Q: The target is a bacterial DUF3144 domain-containing protein, possibly just one domain of it: MSEAEKETTIFQLADQFIALANEINAKEQDVSKVGTALRFAASRFNAFEAALKSADLAAEKANALEWFTKEYKEMLKDNLDDHINNPPLSKELEAKEQEPAKDDAVQVFTK

The starting design is a 92-residue minibinder: SEEKRRRIREIKRRYRELFAGEIVPTFEEQRELLEELAEVSDDPEEIVELLGKGSGLKYMLSYSESSLGEKPEDRKEFYRRLIERLKEEIAR

Folding the sequences together gives this model.
Amino acid sequence: MSEAEKETTIFQLADQFIALANEINAKEQDVSKVGTALRFAASRFNAFEAALKSADLAAEKANALEWFTKEYKEMLKDNLDDHINNPPLSKELEAKEQEPAKDDAVQVFTK
Amino acid sequence: SEEKRRRIREIKRRYRELFAGEIVPTFEEQRELLEELAEVSDDPEEIVELLGKGSGLKYMLSYSESSLGEKPEDRKEFYRRLIERLKEEIAR
């Protein structure tokens, strides 16, 4: 059973965190707060991971910082592109509402 | 066929809508729509174009490689072409 199944398992775990983040944000209604909380949680766990893997974490601190931030940067880049490619619906609705004079001017005058 | 083209348009619309709402989409939701598209599409470029440079490229590649052996024989060539194009787009 190959590396592909291992990657699928990682995505299944990630979906559990995504579901929790959505649940928390439904209550908090503050995406910046939830996003910050996620980064705190991830960094806490990643530091634990580095501690388990390092015989001398103090000596490896710079390497760990570089590796985790580079990995996160690449993940974030891909996810940002999803939204660049497919803008949020609320943003598209705002753009349509800000352009109603072109499309809806007749409706205003006929009322 | 016309029904096939209508289904493809619907799947593409649903994919784009995953990112349009107030809820962060799961990887499962993303892949399920891409799997639906792959099952009806005859053109790997249609899928690559929808995904662009987004997160779906690597996820679709992983799925296609891991499941190729389980695909119907008449669909395996499509998936081989799709795998090649996904790799090319990721490397670009």
């Amino acid at each position: 059973m190959s590396e592909a199944e291992k990657e699928t398992t990682i995505f299944q775990l990630a979906d559990q965190f995504i579901a929790l983040a959505n649940e928390i944000n439904a209550k908090e209604q503050d995406v910046s707060k939830v996003g910050t909380a996620l980064r705190f949680a991830a960094s806490r766990f990643n530091a634990f991971e580095a501690a388990l893997k390092s015989a001398d974490l103090a000596a490896e601190k710079a390497n760990a910082l570089e590796w985790f931030t580079k990995e996160y940067k690449e993940m974030l880049k891909d996810n940002l592109d999803d939204h660049i490619n497919n803008p949020p619906l609320s943003k598209e609705l705002e753009a349509k509402e800000q352009e109603p004079a072109k499309d809806d001017a007749v409706q205003v005058f006929t009322k | 066929s016309e029904e096939k083209r209508r289904r493809i348009r619907e799947i593409k619309r649903r994919y784009r809508e995953l990112f349009a709402g107030e809820i962060v989409p799961t990887f499962e939701e993303q892949r399920e729509l891409l799997e639906e598209l792959a099952e009806v599409s005859d053109d790997p470029e249609e899928i690559v174009e929808l995904l662009g440079k987004g997160s779906g490229l690597k996820y679709m590649l992983s799925y296609s490689e891991s499941s190729l052996g389980e695909k119907p024989e008449d669909r395996k060539e499509f998936y081989r072409r799709l795998i090649e194009r996904l790799k090319e787009e990721i490397a670009r």

Where do they meet?

A: Every structure and outcome here is computed, with nothing measured in a laboratory. The binder's Phe27, Val24 and Tyr59 cover a patch around target Phe11 and Ile18, flanked by Asp15 and Asn22. Binder Ser55 meets target Asp78 and Asp82, while binder Phe19 lies against target Asp82, His83 and Asn86.

Q: The first candidate has alanine in place of Ser55, which hydrogen-bonds to target Asp78 and Asp82. What happens?

A: Predicted affinity increases, making this the current lead. Ala55 rests on target Asp78 and Asn79 and keeps a backbone hydrogen bond to Asp82, though binder Lys58 loses its salt bridge to target Asp78. A methyl group may suit this helical position better than a hydroxyl.

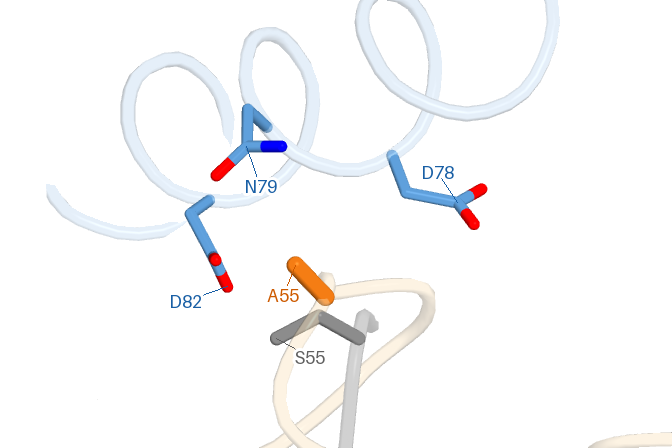
Alanine (orange) in place of Ser55 (gray), with target Asp78, Asn79 and Asp82 in blue. The close-ups each come from a single predicted structure, whose polar contacts are dashed; the description keeps to bonds found in a majority of the models.

Q: In that lead, binder Gln30 hydrogen-bonds to target Asp82. What about tyrosine in place of Gln30?

A: It is predicted to bind worse. Tyrosine finds no steady contact, so the lost hydrogen bond is the likely cost.

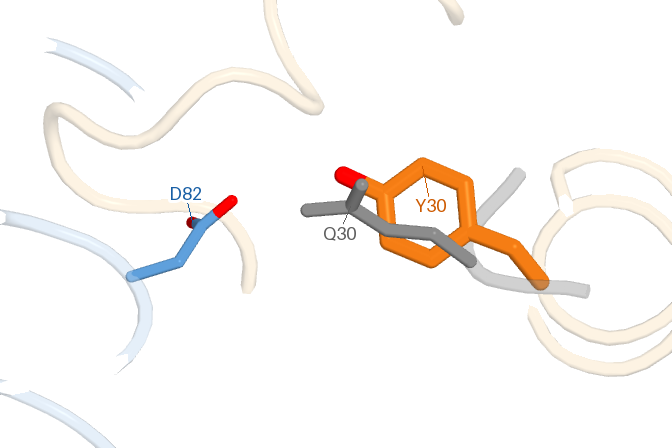
Tyrosine in place of Gln30, with target Asp82.

Q: How about methionine in place of Arg16, plus tyrosine in place of Leu50? The arginine touches target Asn86 and hydrogen-bonds to Asn85's backbone; the leucine has no steady contact.

A: Predicted affinity decreases sharply. Met16 shifts to target Leu89, and Tyr50 finds no lasting partner. Lost polar contact or crowding within the binder could be responsible, but the swaps cannot be separated.

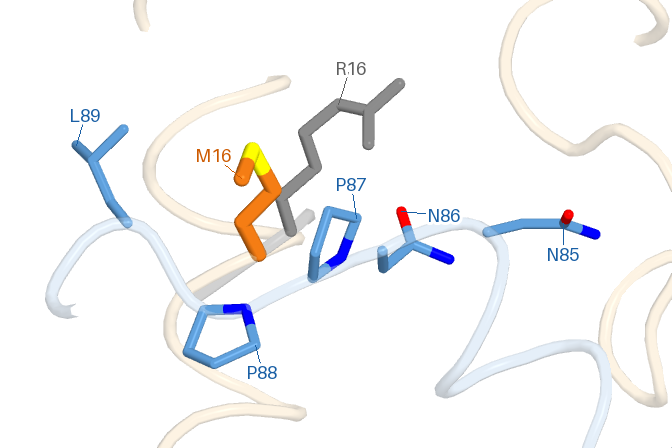
Methionine in place of Arg16, with target Asn85 through Leu89.

Q: And aspartate in place of Glu17, which has no steady hold on the target?

A: The calculation strongly disfavors it and cannot place the binder reliably. Contacts don't explain this, though aspartate's poorer helix-forming tendency might.

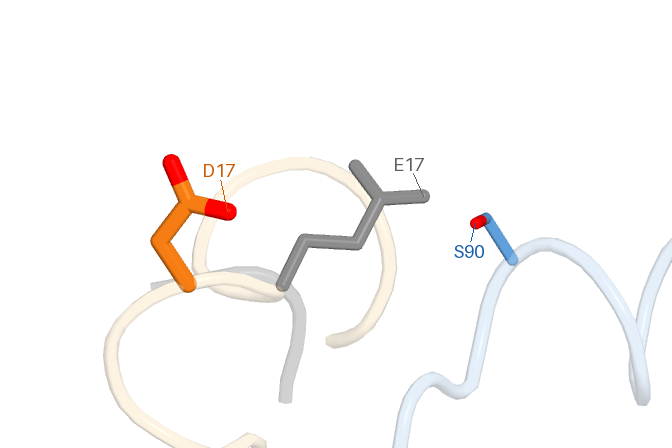
Aspartate in place of Glu17, overlaid on the earlier design's pose, with target Ser90.

Q: What about tyrosine in place of Arg16, the residue meeting target Asn85 and Asn86?

A: That candidate is inferior by the score. The ring still touches target Asn86 but loses the hydrogen bond to Asn85, suggesting that a flexible polar side chain fits better.

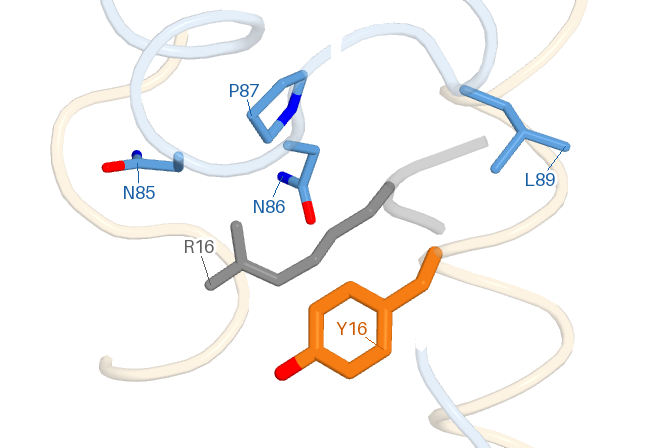
Tyrosine in place of Arg16, with target Asn85, Asn86, Pro87 and Leu89.

Q: Next is phenylalanine in place of Tyr59, which leans on target Phe11.

A: Predicted affinity is essentially unchanged, so the current lead stays. The ring still meets target Phe11, and the hydroxyl appears dispensable.

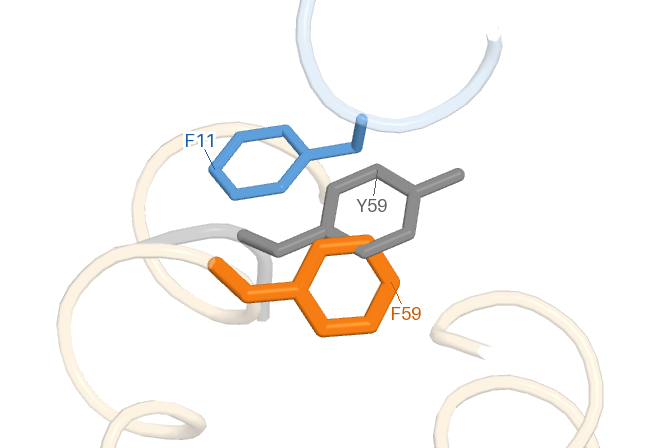
Phenylalanine in place of Tyr59, with target Phe11.

Q: What of tryptophan in place of Phe19, with valine in place of Leu51? The phenylalanine touches target Asp82, His83 and Asn86; the leucine grazes Asp82.

A: The pair is predicted to bind worse. Trp19 keeps those partners and Val51 gains a backbone hydrogen bond to target Asn85, but binder Ala20 leaves target Pro88. The larger ring may shift the fit, though either swap could be responsible.

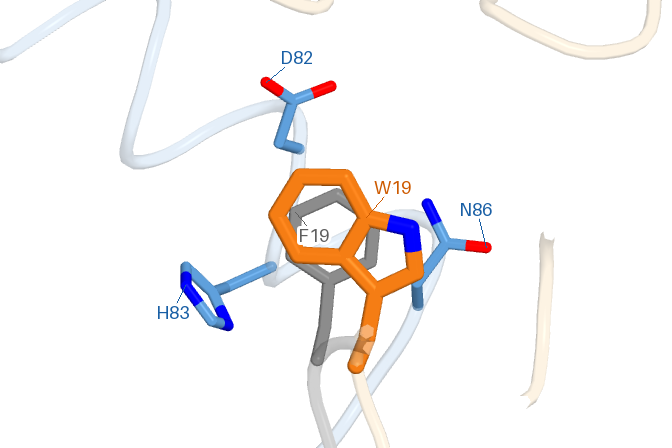
Tryptophan in place of Phe19, with target Asp82, His83 and Asn86.

Q: And isoleucine in place of Tyr15, which only brushes target Asp82 and Asn86?

A: It is far inferior by the score. Ile15 has no steady target contact. So small a loss hardly explains the result; perhaps tyrosine supports the binder's own fold.

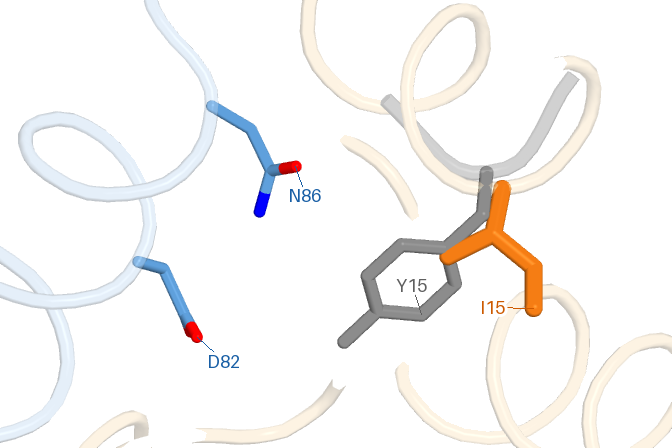
Isoleucine in place of Tyr15, with target Asp82 and Asn86.

Q: Another candidate has isoleucine in place of Leu51 and alanine in place of Tyr59. The leucine skims target Asp82, and the tyrosine rests on target Phe11.

A: The calculation favors it, and both swaps join Ala55 in the current lead. Ile51 lightly touches target Asp82 and Asn85. Ala59 still meets target Phe11, as binder Ser62 now does, and Ala55 regains a backbone hydrogen bond with target Asp78. Less bulk may let that helix settle closer, but neither swap can be credited alone.

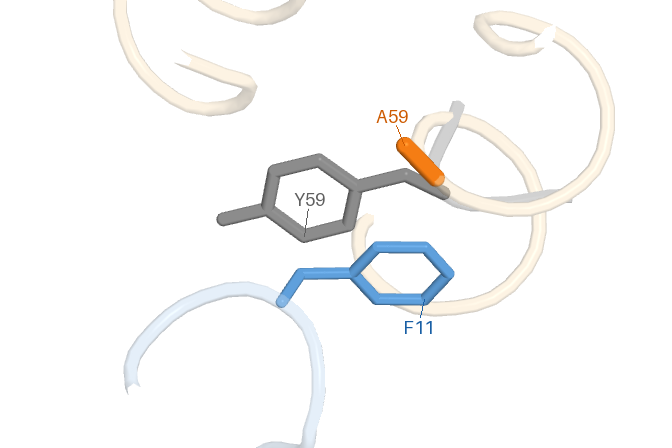
Alanine in place of Tyr59, with target Phe11.

Q: What about asparagine in place of Ile23, a loop residue lying against target Asn22?

A: Predicted affinity decreases. The contact persists, so the cause is unclear; isoleucine's branched, nonpolar shape may fit more snugly.

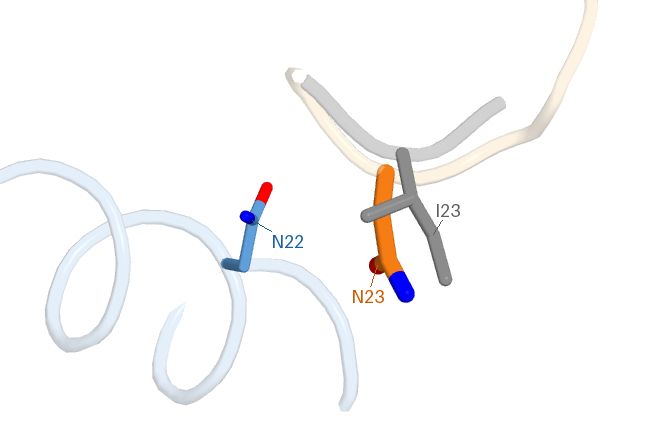
Asparagine in place of Ile23, with target Asn22.

Q: And tryptophan in place of Phe19 by itself, against target Asp82, His83 and Asn86?

A: This is disfavored by the calculation. Tryptophan keeps those neighbors, but binder Arg16 loses touch with target Asn86, suggesting that the bigger ring crowds it out.

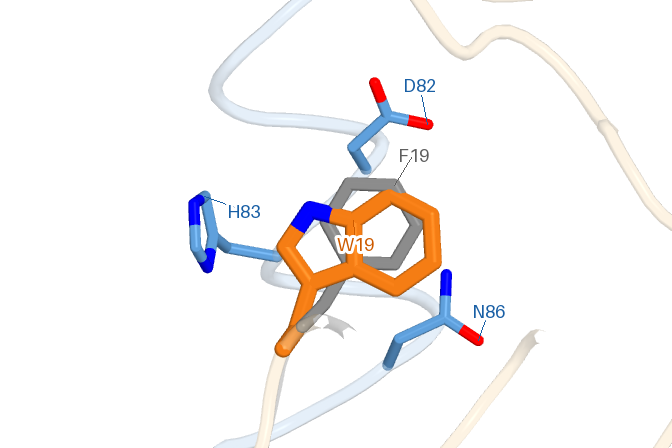
Tryptophan in place of Phe19, beside target Asp82, His83 and Asn86.

Q: How does lysine in place of Glu28 fare? The glutamate's backbone hydrogen-bonds to target Asp15, and their negative charges lie close together.

A: It is predicted to bind better and is carried into the current lead. Lys28 keeps the backbone bond, while binder Ser62 comes off target Phe11. No salt bridge appears, so relief from repulsion is the likely gain.

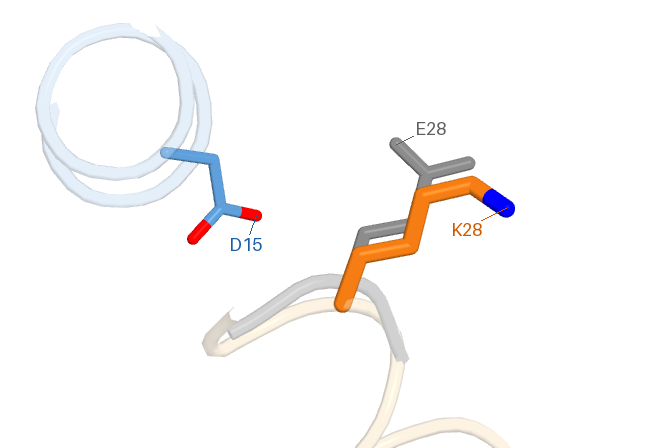
Lysine in place of Glu28, with target Asp15.

Q: Now arginine in place of Phe19, with glutamate in place of Ser62? The ring sits on target Asp82, His83 and Asn86; the serine now hydrogen-bonds to target Thr8 and Ala4's backbone.

A: Predicted affinity decreases greatly. Arg19 retains only target Asn86, and Glu62 trades the hydrogen bonds for contact with target Thr9 and Phe11. Binder Gln30 also loses target Asp82. New contacts with target Asn85 and Leu89 apparently cannot compensate, and either swap may contribute.

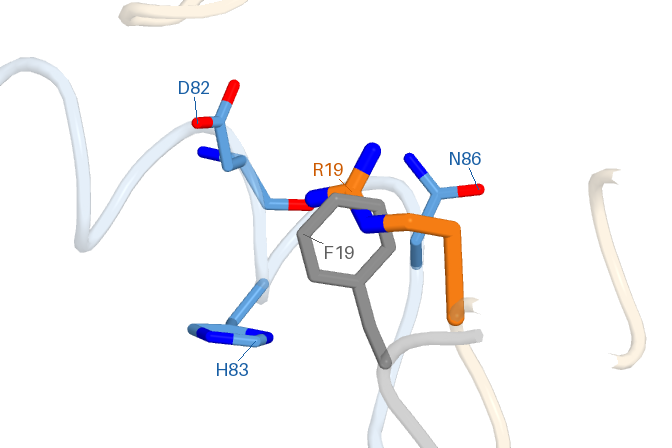
Arginine in place of Phe19, with target Asp82, His83 and Asn86.

Q: What about leucine in place of Phe27, which spans target Phe11, Ala14 and Ile18 and bonds to Asp15 through its backbone?

A: The candidate is predicted to bind much worse. Leucine keeps target Phe11 and the backbone bond but loses Ala14 and Ile18. It is probably too small to cover this hydrophobic patch.

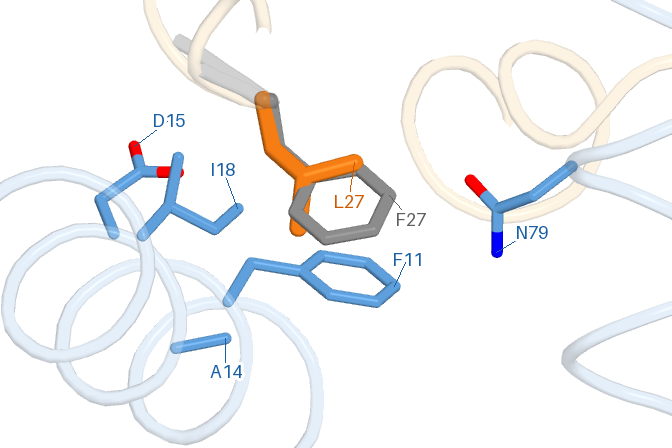
Leucine in place of Phe27, with target Phe11, Ala14, Asp15, Ile18 and Asn79.

Q: And lysine in place of Glu65, which just reaches target Ala4?

A: The two are about level by the score, and the current lead stands. Binder Lys65 and Ser66 settle against target Ala4, and Ser62 against target Phe11, but these contacts seem to add little.

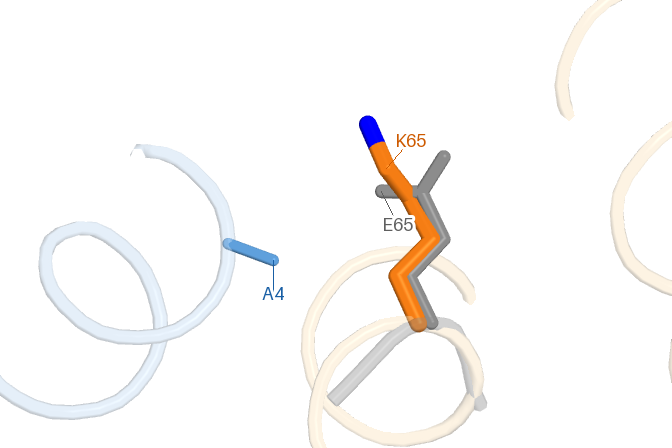
Lysine in place of Glu65, with target Ala4.

Q: What happens with glutamate in place of Lys53, which lies against target Asp81?

A: Predicted affinity decreases. Glu53 gains a salt bridge with target Lys77 but brings negative charge beside Asp81, and that repulsion probably outweighs the bridge.

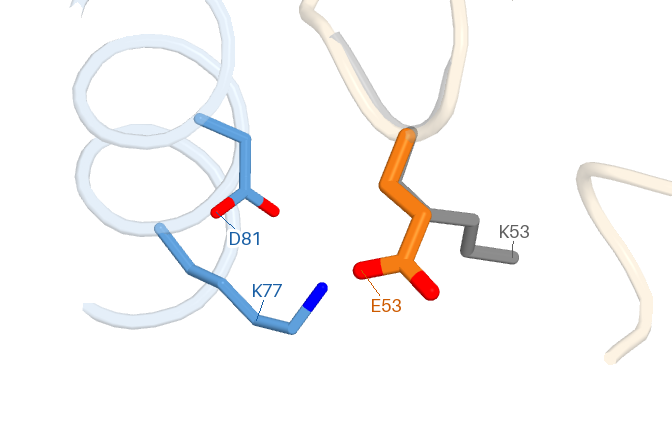
Glutamate in place of Lys53, with target Lys77 and Asp81.

Q: How about isoleucine in place of Phe19, at target Asp82, His83 and Asn86?

A: It is inferior by the score. Isoleucine reaches target Asp82 and Asn86 but misses His83, which a flat ring seems better shaped to meet.

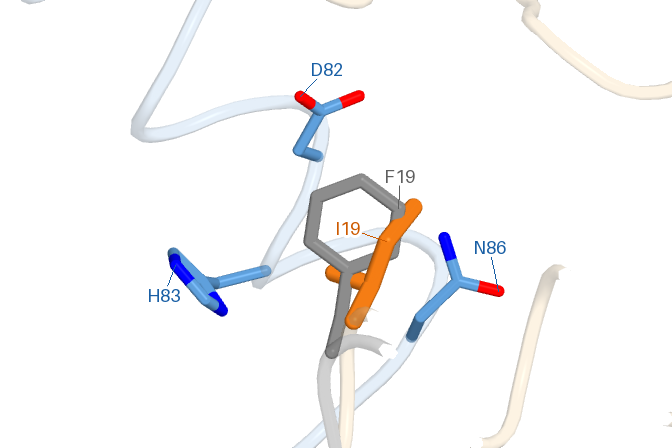
Isoleucine in place of Phe19, with target Asp82, His83 and Asn86.

Q: And glutamine in place of Ile23, beside target Asn22?

A: The calculation disfavors it, although that contact remains. Both amides fall short here, which suggests a preference for a nonpolar side chain.

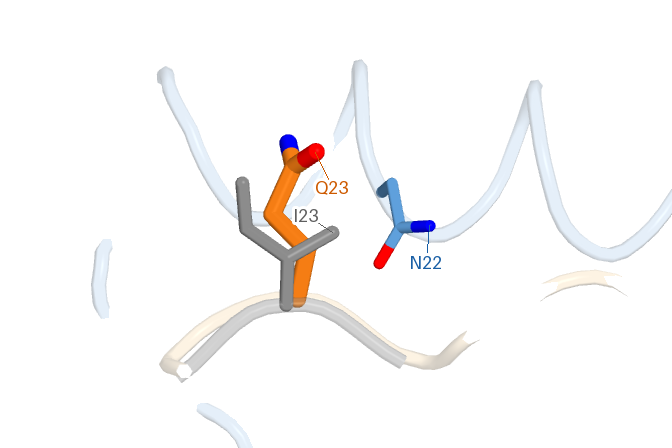
Glutamine in place of Ile23, with target Asn22.

Q: What about glutamine in place of Arg16, which in the current lead touches target Asn86?

A: It is predicted to bind about as well, so arginine stays. Glutamine keeps the contact, implying that a flexible polar side chain suffices without the charge.

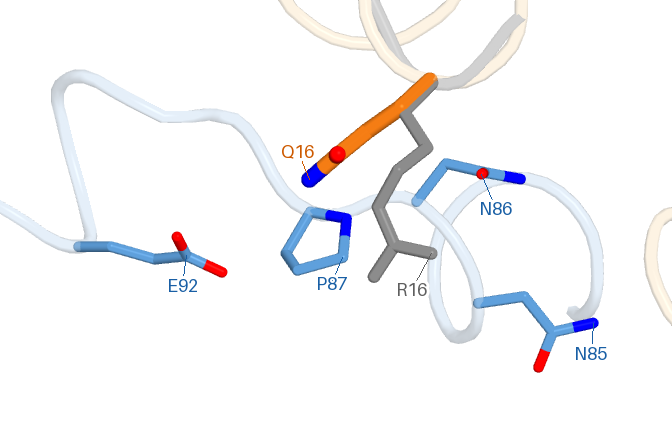
Glutamine in place of Arg16, with target Asn85, Asn86, Pro87 and Glu92.

Q: Which design comes out best overall?

A: The one with lysine in place of Glu28, isoleucine in place of Leu51, and alanine in place of both Ser55 and Tyr59. It is predicted to bind far better than the start, with a confidently modelled interface.

Its sequence is: SEEKRRRIREIKRRYRELFAGEIVPTFKEQRELLEELAEVSDDPEEIVELIGKGAGLKAMLSYSESSLGEKPEDRKEFYRRLIERLKEEIAR

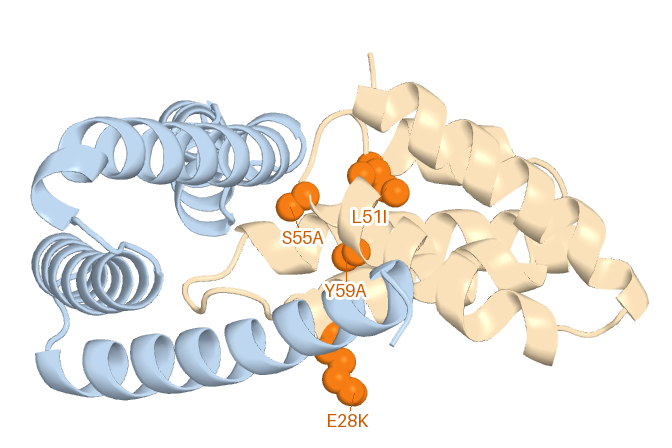
The final complex, with the target pale blue, the binder pale orange and the changed side chains as orange spheres.

Q: So what does this target want from a binder?

A: The predictions favor two phenylalanine anchors: binder Phe27 across target Phe11, Ala14 and Ile18, and binder Phe19 against target Asp82, His83 and Asn86. Aliphatic replacements cover less at both, and tryptophan at 19 seems too large.

Around them, they favor nonpolar Ile23 beside target Asn22, hydrogen-bonding Gln30 at target Asp82, small Ala55 against target Asp78, and arginine or glutamine at binder position 16. Binder position 59 needs no ring, at least alongside Ile51.

They disfavor acidic side chains near target Asp15 and Asp81, where lysines at binder positions 28 and 53 do better. They also favor keeping binder Tyr15 and Glu17, where the swaps tried carry large predicted costs despite little or no contact with the target.